A helical minibinder for a putative calcium sensor

The target is a putative Ca2+ sensor from a bilaterian animal, possibly one domain of a larger protein. Its binding site is a long, mostly helical surface lined with aromatic and aliphatic side chains and bordered by charged ones.

Target sequence: MGSKQSKLKPKVLQDLQNNTDFTEDEIKKWYKCFMKDSPSGRISVDEFKKLYCRYFPLGDASKFAENVFRTFATDKNGYMDFREFMCGLHVTSRGTPDEKIAWAFSMYDLDGDGFIEKHEMIEMIAAVHKMVGFPTKRLTDDELTPEQRTEKIFLKMDKNNDGKLSVDEFLEGARQDPSVVRLVLGDHKFECK

The binder has 63 residues and forms two helices joined by a loop.

Starting sequence: SKKEKIKKYMEEPKDFLDKQMDKIEKKLLKEAGGDEKDPKVQLVKMIKRQARIFLDLEYVLVN

Here is the predicted structure of the unmutated complex.
């Protein structure tokens, strides 16, 4: 029964070294932690949701975590392996601004058709607010609803007025944003220190 | 009243997120014996970054 707890395969290690900026020592340390928490070698969507909910005790991260899981786990079988987990963490925390914004597009594009519809953006905005535990009394006169925020975004970015945002419309709109610089600087500086 | 509404709006979910997540990060760092490289300490930082991407994008795209 010693074969039930798999070692990190050298092919997976080399693939992660080639496709992420994680060092070999980092990957091995993460693998030990991953296998301790998920001895089967994979994480279910329910386990992933519970993980996120522990970090957002004042809200409900379930829906946000489901969407993250969808963007990380490519084979759609309800499970995520170690490679998918590490690649997703790389893109979202250590990736280039373009990689991070492309990932954000994929989070909004719930059905993966290359367009963001209004209802998809409303759902994603609501999921983020629910995760953080945004005070509900600030959703009245003091604060825009997810629907109102979506309408403002589409008025600015939906150039052809078809009620969808293409990947090009989204990426171009986001690149004109000073917060892209902030995301890049934050990741770069914090990694080195 | 309008000044109060603007100030409440400026108390955005991002500031609330930072306070909440920093407490969790400190707890995990203590449990890791101060090891900043511990995967669970790094994971909470990475998940915070994921949330901030969307809060920052929403704020800028709306404004």
């Amino acid at each position: 029964m010693g074969s039930k707890q798999s070692k990190l395969k050298p092919k997976v290690l080399q693939d992660l070294q080639n496709n992420t900026d994680f060092t070999e020592d980092e990957i091995k340390k993460w693998y030990k932690c991953f296998m301790k928490d998920s001895p089967s070698g994979r994480i279910s969507v329910d386990e992933f949701k519970k993980l996120y909910c522990r970090y957002f005790p004042l809200g409900d991260a379930s829906k946000f975590a489901e969407n993250v899981f969808r963007t990380f786990a490519t084979d759609k079988n309800g499970y995520m392996d170690f490679r998918e987990f590490m690649c997703g963490l790389h893109v979202t925390s250590r990736g280039t601004p373009d990689e991070k914004i492309a990932w954000a597009f994929s989070m909004y594009d719930l059905d993966g058709d290359g367009f963001i519809e209004k209802h998809e953006m409303i759902e994603m905005i609501a999921a983020v607010h629910k995760m953080v535990g945004f005070p509900t009394k600030r959703l009245t006169d003091d604060e825009l609803t997810p629907e109102q925020r979506t309408e403002k975004i589409f008025l600015k970015m939906d150039k052809n007025n078809d009620g969808k945002l293409s990947v090009d419309e989204f990426l171009e709109g986001a690149r004109q944003d000073p917060s892209v610089v902030r995301l890049v600087l934050g990741d770069h500086k914090f990694e080195c220190k | 009243s309008k000044k109060e509404k603007i100030k409440k709006y400026m108390e955005e979910p991002k500031d609330f997120l930072d306070k909440q997540m920093d407490k969790i990060e400190k707890k995990l760092l203590k449990e890791a014996g101060g090891d900043e490289k511990d995967p669970k300490v790094q994971l909470v930082k990475m998940i915070k970054r994921q949330a901030r991407i969307f809060l920052d994008l929403e704020y800028v795209l709306v404004n």

All structures and binding effects described here come from computation, and none has been measured. Each design makes substitutions in the current lead, at first the starting binder, and is compared with it.

The first design is Arg49Gln + Val60Ile, both in the second helix. Binder Arg49 lies against target Ser93 and forms a salt bridge with Asp187, while binder Val60 touches Ser179 and hydrogen-bonds through its backbone to Lys156. Predicted binding is essentially unchanged, and the starting binder remains the lead. Gln49 only grazes the target, and Ile60 keeps the backbone bond while shifting to target Val180. The salt bridge appears dispensable, unless other changes offset its loss.

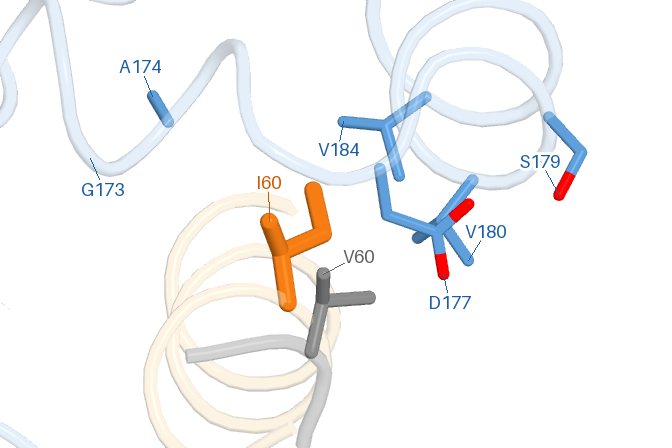
Val60Ile near target Asp177, Ser179 and Val180, with the old side chain gray, the new one orange and target residues blue. Each close-up shows one of several predicted models, with close polar atoms joined by dashes; the text follows the consensus of the predictions, so the two can differ.

Phe54Met alters a second-helix ring that sits among target Phe64, Trp103, Ala104, Met107, Tyr108, Met124 and Val128. The substitution makes little difference to predicted binding and is set aside. Methionine reaches the same residues except Val128, suggesting that a flexible nonpolar chain can serve this pocket about as well as a ring.

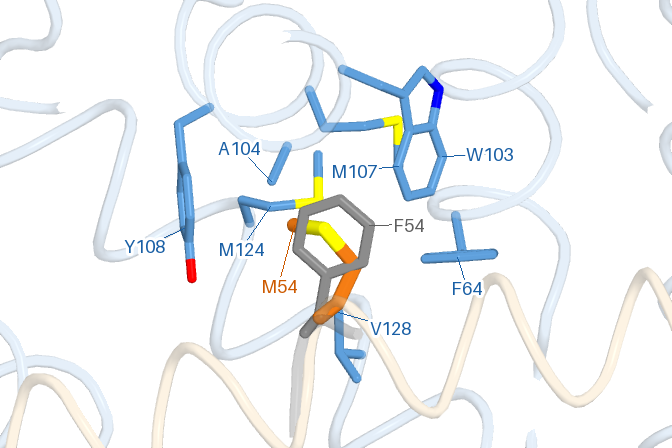
Phe54Met among target Phe64, Trp103, Met107 and Tyr108.

In the first helix, Glu11Ser replaces a residue with no lasting target contact. Binding is predicted to stay level, so the lead stands. Serine merely brushes target Phe134 and Glu143, as befits a peripheral position.

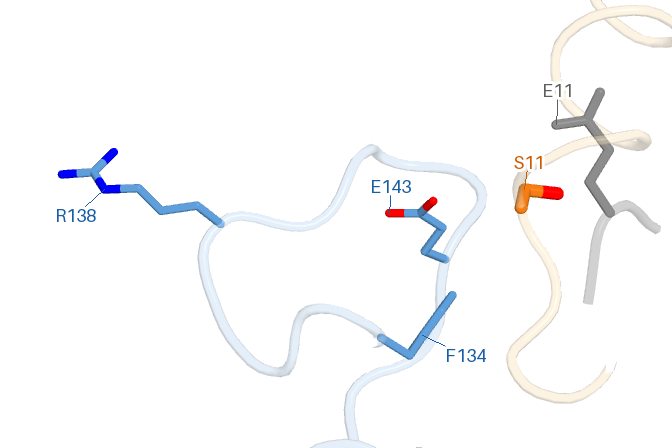
Glu11Ser with target Phe134, Arg138 and Glu143.

Ile47Phe + Leu61Met changes two nonpolar residues of the second helix. Binder Ile47 rests on target Tyr52, Tyr55 and Phe56, while binder Leu61 meets Ile153 and Met157 and makes a backbone hydrogen bond to Lys156. The pair is predicted to boost binding and becomes the current lead. Both side chains keep their packing partners, with Phe47 adding target Leu51 and Met61 adding Phe170, although the backbone bond is lost. Fuller occupation of two hydrophobic patches is the likely benefit, but neither substitution can be credited alone.

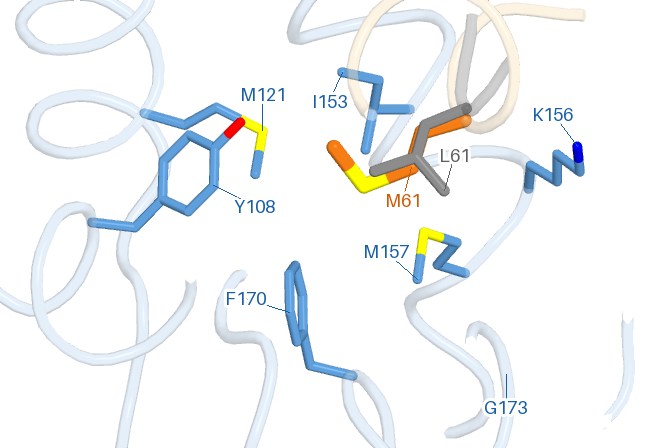
Leu61Met among target Ile153, Lys156, Met157 and Phe170.

Gln20Trp + Leu43Phe involves both helices. Binder Gln20 touches target Leu58 and hydrogen-bonds to the backbone of Val132, and binder Leu43 lies among Trp30, Leu51, Tyr55 and Leu89. This design is predicted to diminish binding and is dropped. Trp20 keeps the Leu58 contact without the hydrogen bond, while Phe43 trades target Leu89 for Phe85. One or both rings may be too bulky for the space available.

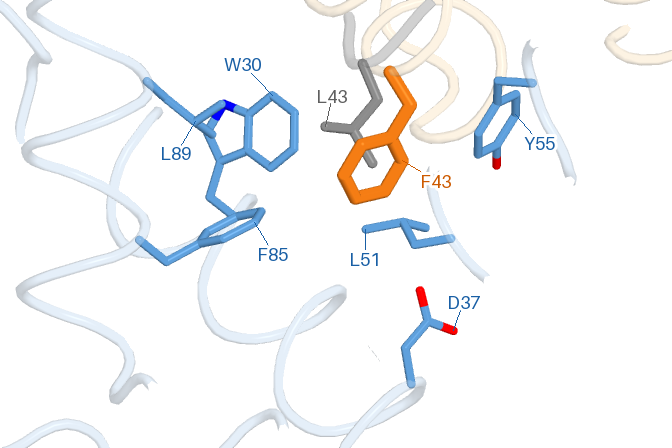
Leu43Phe among target Trp30, Leu51, Tyr55, Phe85 and Leu89.

Val44Phe enlarges a second-helix residue that leans on target Tyr55. The larger side chain is predicted to diminish binding, and valine stays. Phenylalanine still reaches only Tyr55. The contacts do not explain the loss, though a rigid ring may be harder to accommodate here.

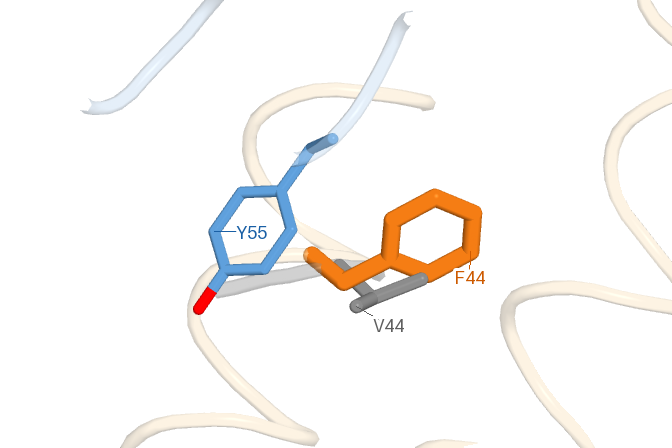
Val44Phe beside target Tyr55.

Next comes Arg49Tyr + Glu58Ile, in the second helix. In the current lead, Arg49 touches target Ser93 and bonds to its backbone. Binder Glu58 contacts target Ile125, hydrogen-bonds to His129 and forms a salt bridge with Arg149. Together the substitutions are predicted to diminish binding, and neither is kept. Tyr49 gains hydrogen bonds to target Lys100 and the Leu183 backbone, whereas Ile58 offers only nonpolar contact with Ile125 and Val128. Losing the glutamate's polar partners is a plausible cause, although binder Ile53 also parts from target Lys100 and Trp103.

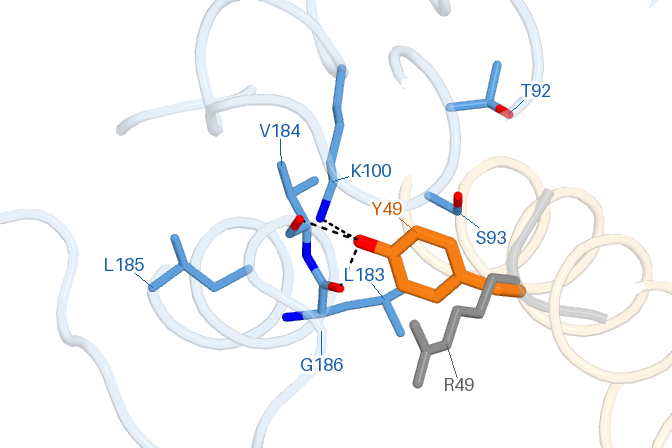
Arg49Tyr with target Thr92, Ser93, Lys100 and Leu183.

In Leu17Asp + Asp35Arg, the original first-helix leucine lies against target Phe56 and Val132, and the loop aspartate pairs with target Lys29. The combination is predicted to diminish binding, so the lead is retained. Asp17 makes only glancing contact with target Leu58 and Val132, and Arg35 finds no stable partner. Either change could be responsible, since one brings a carboxylate to a nonpolar surface and the other reverses a complementary charge.

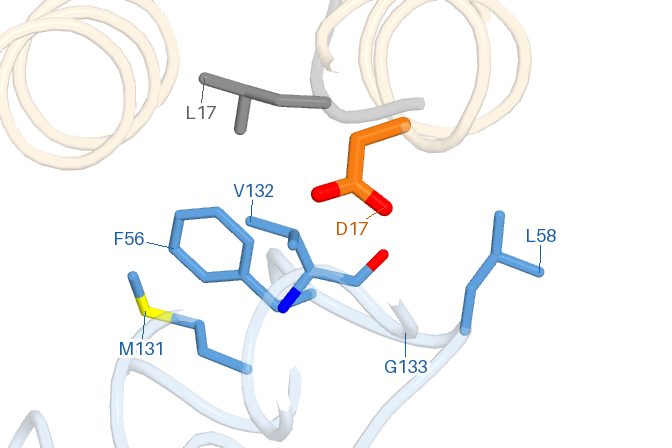
Leu17Asp near target Phe56, Leu58 and Val132.

Pro39Asn + Arg49Lys replaces a proline early in the second helix, set against target Lys29, Trp30 and Cys33, and the arginine beside target Ser93. No appreciable change in binding is predicted, and the design is not carried forward. Asn39 preserves the packing and adds a hydrogen bond to the Lys29 backbone, while Lys49 reproduces the arginine's contacts. The added bond may simply replace one made with water.

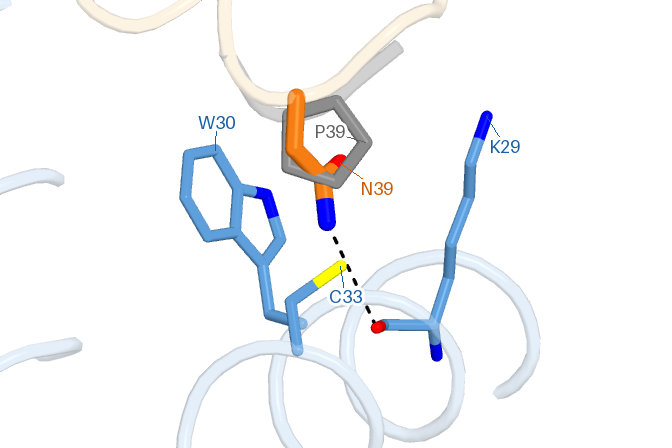
Pro39Asn beside target Lys29, Trp30 and Cys33.

Phe16Tyr adds a hydroxyl to a first-helix ring that covers target Val132, Gly133 and Phe134. Predicted binding holds steady, leaving phenylalanine in place. Tyrosine also reaches target Pro135 and hydrogen-bonds to Arg138, but contacts with this loop may be too exposed to contribute much.

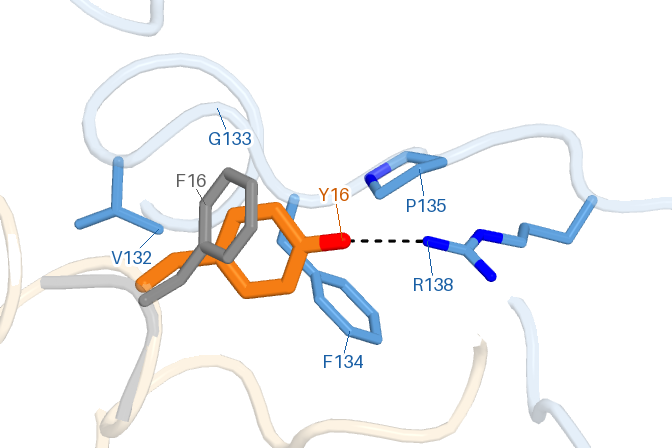
Phe16Tyr with target Val132, Gly133, Phe134, Pro135 and Arg138.

Pro39Ile returns to the binder proline facing target Lys29, Trp30 and Cys33. Its predicted effect on binding is neutral, and proline stays. Isoleucine meets the same residues, which suggests that the proline ring is not specifically required.

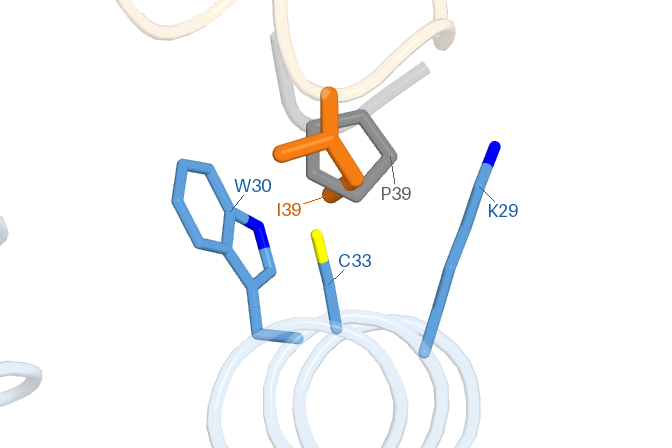
Pro39Ile beside target Lys29, Trp30 and Cys33.

Pro13Gln changes a proline within the first helix that touches target His129 and Phe134. This substitution is predicted to boost binding, and it joins Phe47 and Met61 in the current lead. Glutamine retains the Phe134 contact and hydrogen-bonds to target His129 and Arg149, the partners of binder Glu58. Nearby, binder Ile6, Met10 and Phe16 gain contacts with target Leu144, Arg149 and Leu58, respectively. The amide probably complements this polar patch, and removing a proline, which cannot donate a backbone hydrogen bond, may also let the helix seat better.

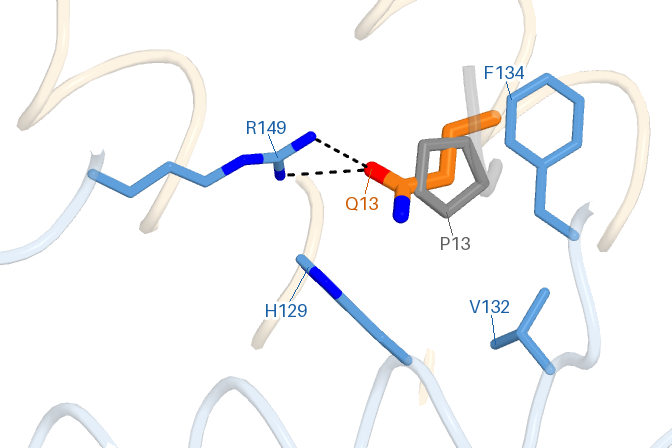
Pro13Gln among target His129, Val132, Phe134 and Arg149.

Gln20Glu puts a charge on the binder residue that touches target Leu58 and bonds to the Val132 backbone. Binding is expected to remain much the same, and glutamine is retained. Glutamate keeps the packing but cannot donate the hydrogen bond. That bond therefore seems minor, and its loss is unlikely to explain the earlier result with Gln20Trp + Leu43Phe.

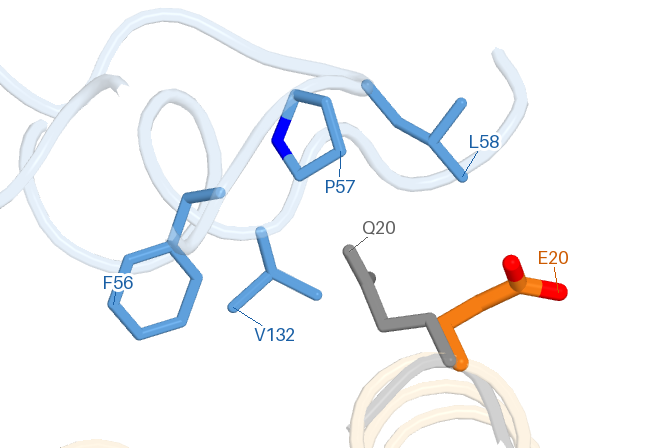
Gln20Glu near target Phe56, Pro57, Leu58 and Val132.

Gln13Met + Phe47Ile replaces the glutamine bonded to target His129 and Arg149 and the ring lying among target Leu51, Tyr52, Tyr55 and Phe56. The two changes are predicted to diminish binding and are discarded. Met13 touches His129 and Phe134 without hydrogen bonds, and Ile47 falls short of Leu51. The result agrees with the proposed reasons for the earlier gains, but it does not separate the two positions.

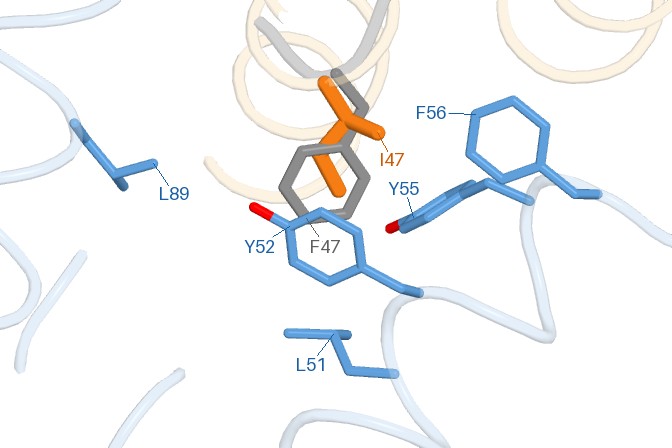
Phe47Ile among target Leu51, Tyr52, Tyr55 and Phe56.

Arg49Trp removes a binder arginine that now rests on target Ser93, close to the like charge of Lys100. Predicted binding scarcely moves, so arginine remains. Tryptophan spreads over target Thr92, Lys100, Trp103 and Leu183 and bonds to the Leu183 backbone. Meanwhile binder Leu43 loses target Leu89, and binder Met46 loses Phe22 and Trp30, perhaps cancelling the gain. The tolerance of position 49 also points toward Glu58Ile as the likelier liability in Arg49Tyr + Glu58Ile.

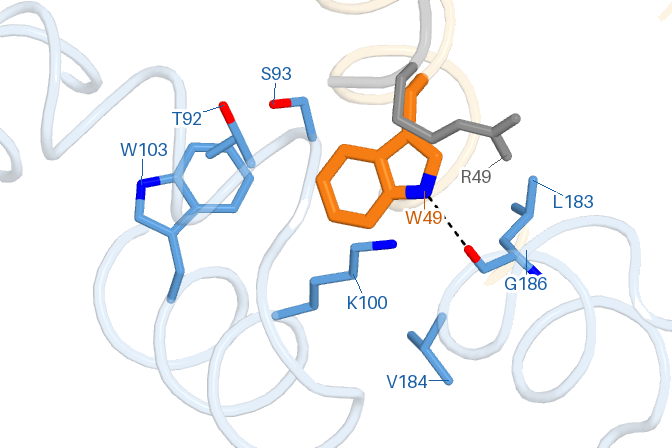
Arg49Trp with target Thr92, Ser93, Lys100, Trp103 and Leu183.

Phe16Leu replaces the first-helix ring, which in the current lead spans target Leu58 and the stretch from Val132 to Pro135. The prediction is for similar binding, and the lead is unchanged. Leucine touches only Phe134, so the ring's broad contact seems to contribute less than its extent suggests.

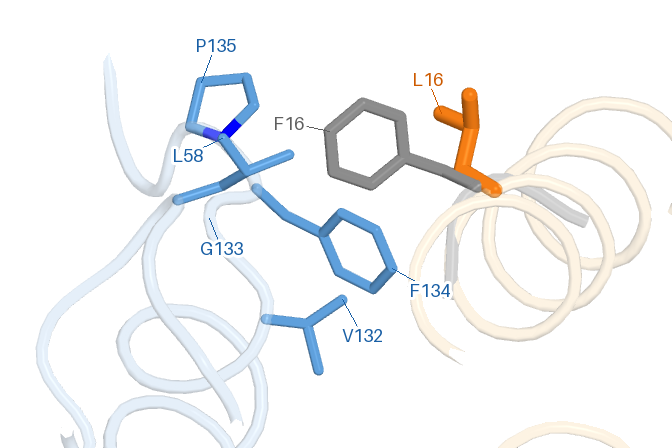
Phe16Leu near target Leu58, Val132, Phe134 and Pro135.

The best design overall is Pro13Gln + Ile47Phe + Leu61Met. These substitutions are predicted to boost binding greatly over the starting binder, and the interface is modelled with confidence.

Final sequence: SKKEKIKKYMEEQKDFLDKQMDKIEKKLLKEAGGDEKDPKVQLVKMFKRQARIFLDLEYVMVN

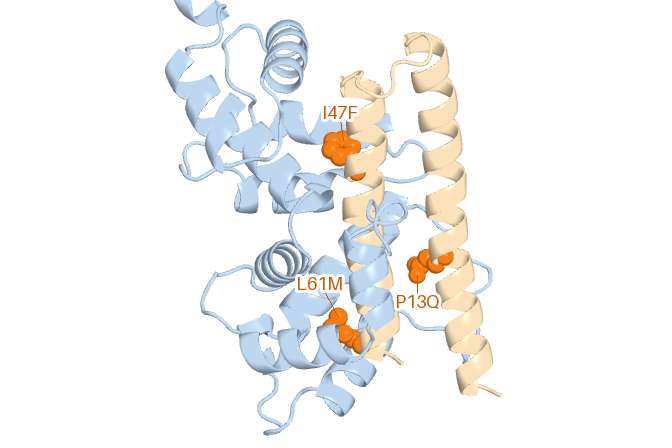
The final complex, with the target pale blue, the binder pale orange and the side chains of Gln13, Phe47 and Met61 as orange spheres.

The predictions favor a binder whose second helix lays nonpolar side chains along the target's hydrophobic surface. Binder Leu43 and Met46 sit by target Trp30 and Leu89, and phenylalanine or methionine at position 54 fills the pocket around target Trp103. Binder Phe47 and Met61, favored as a pair, extend the packing to target Leu51 and Phe170. Target His129 and Arg149 appear to want polar partners, supplied by binder Gln13 and Glu58, with the clearest evidence for Gln13.

Binder positions 11, 16, 39 and 49 tolerate some variation, and added contacts there bring no predicted gain. The predictions argue against phenylalanine at position 44. Less certainly, because these changes come in pairs, they also argue against large rings at 20 and 43, a carboxylate in place of Leu17, a positive charge in place of Asp35, and nonpolar replacements for Gln13 or Glu58.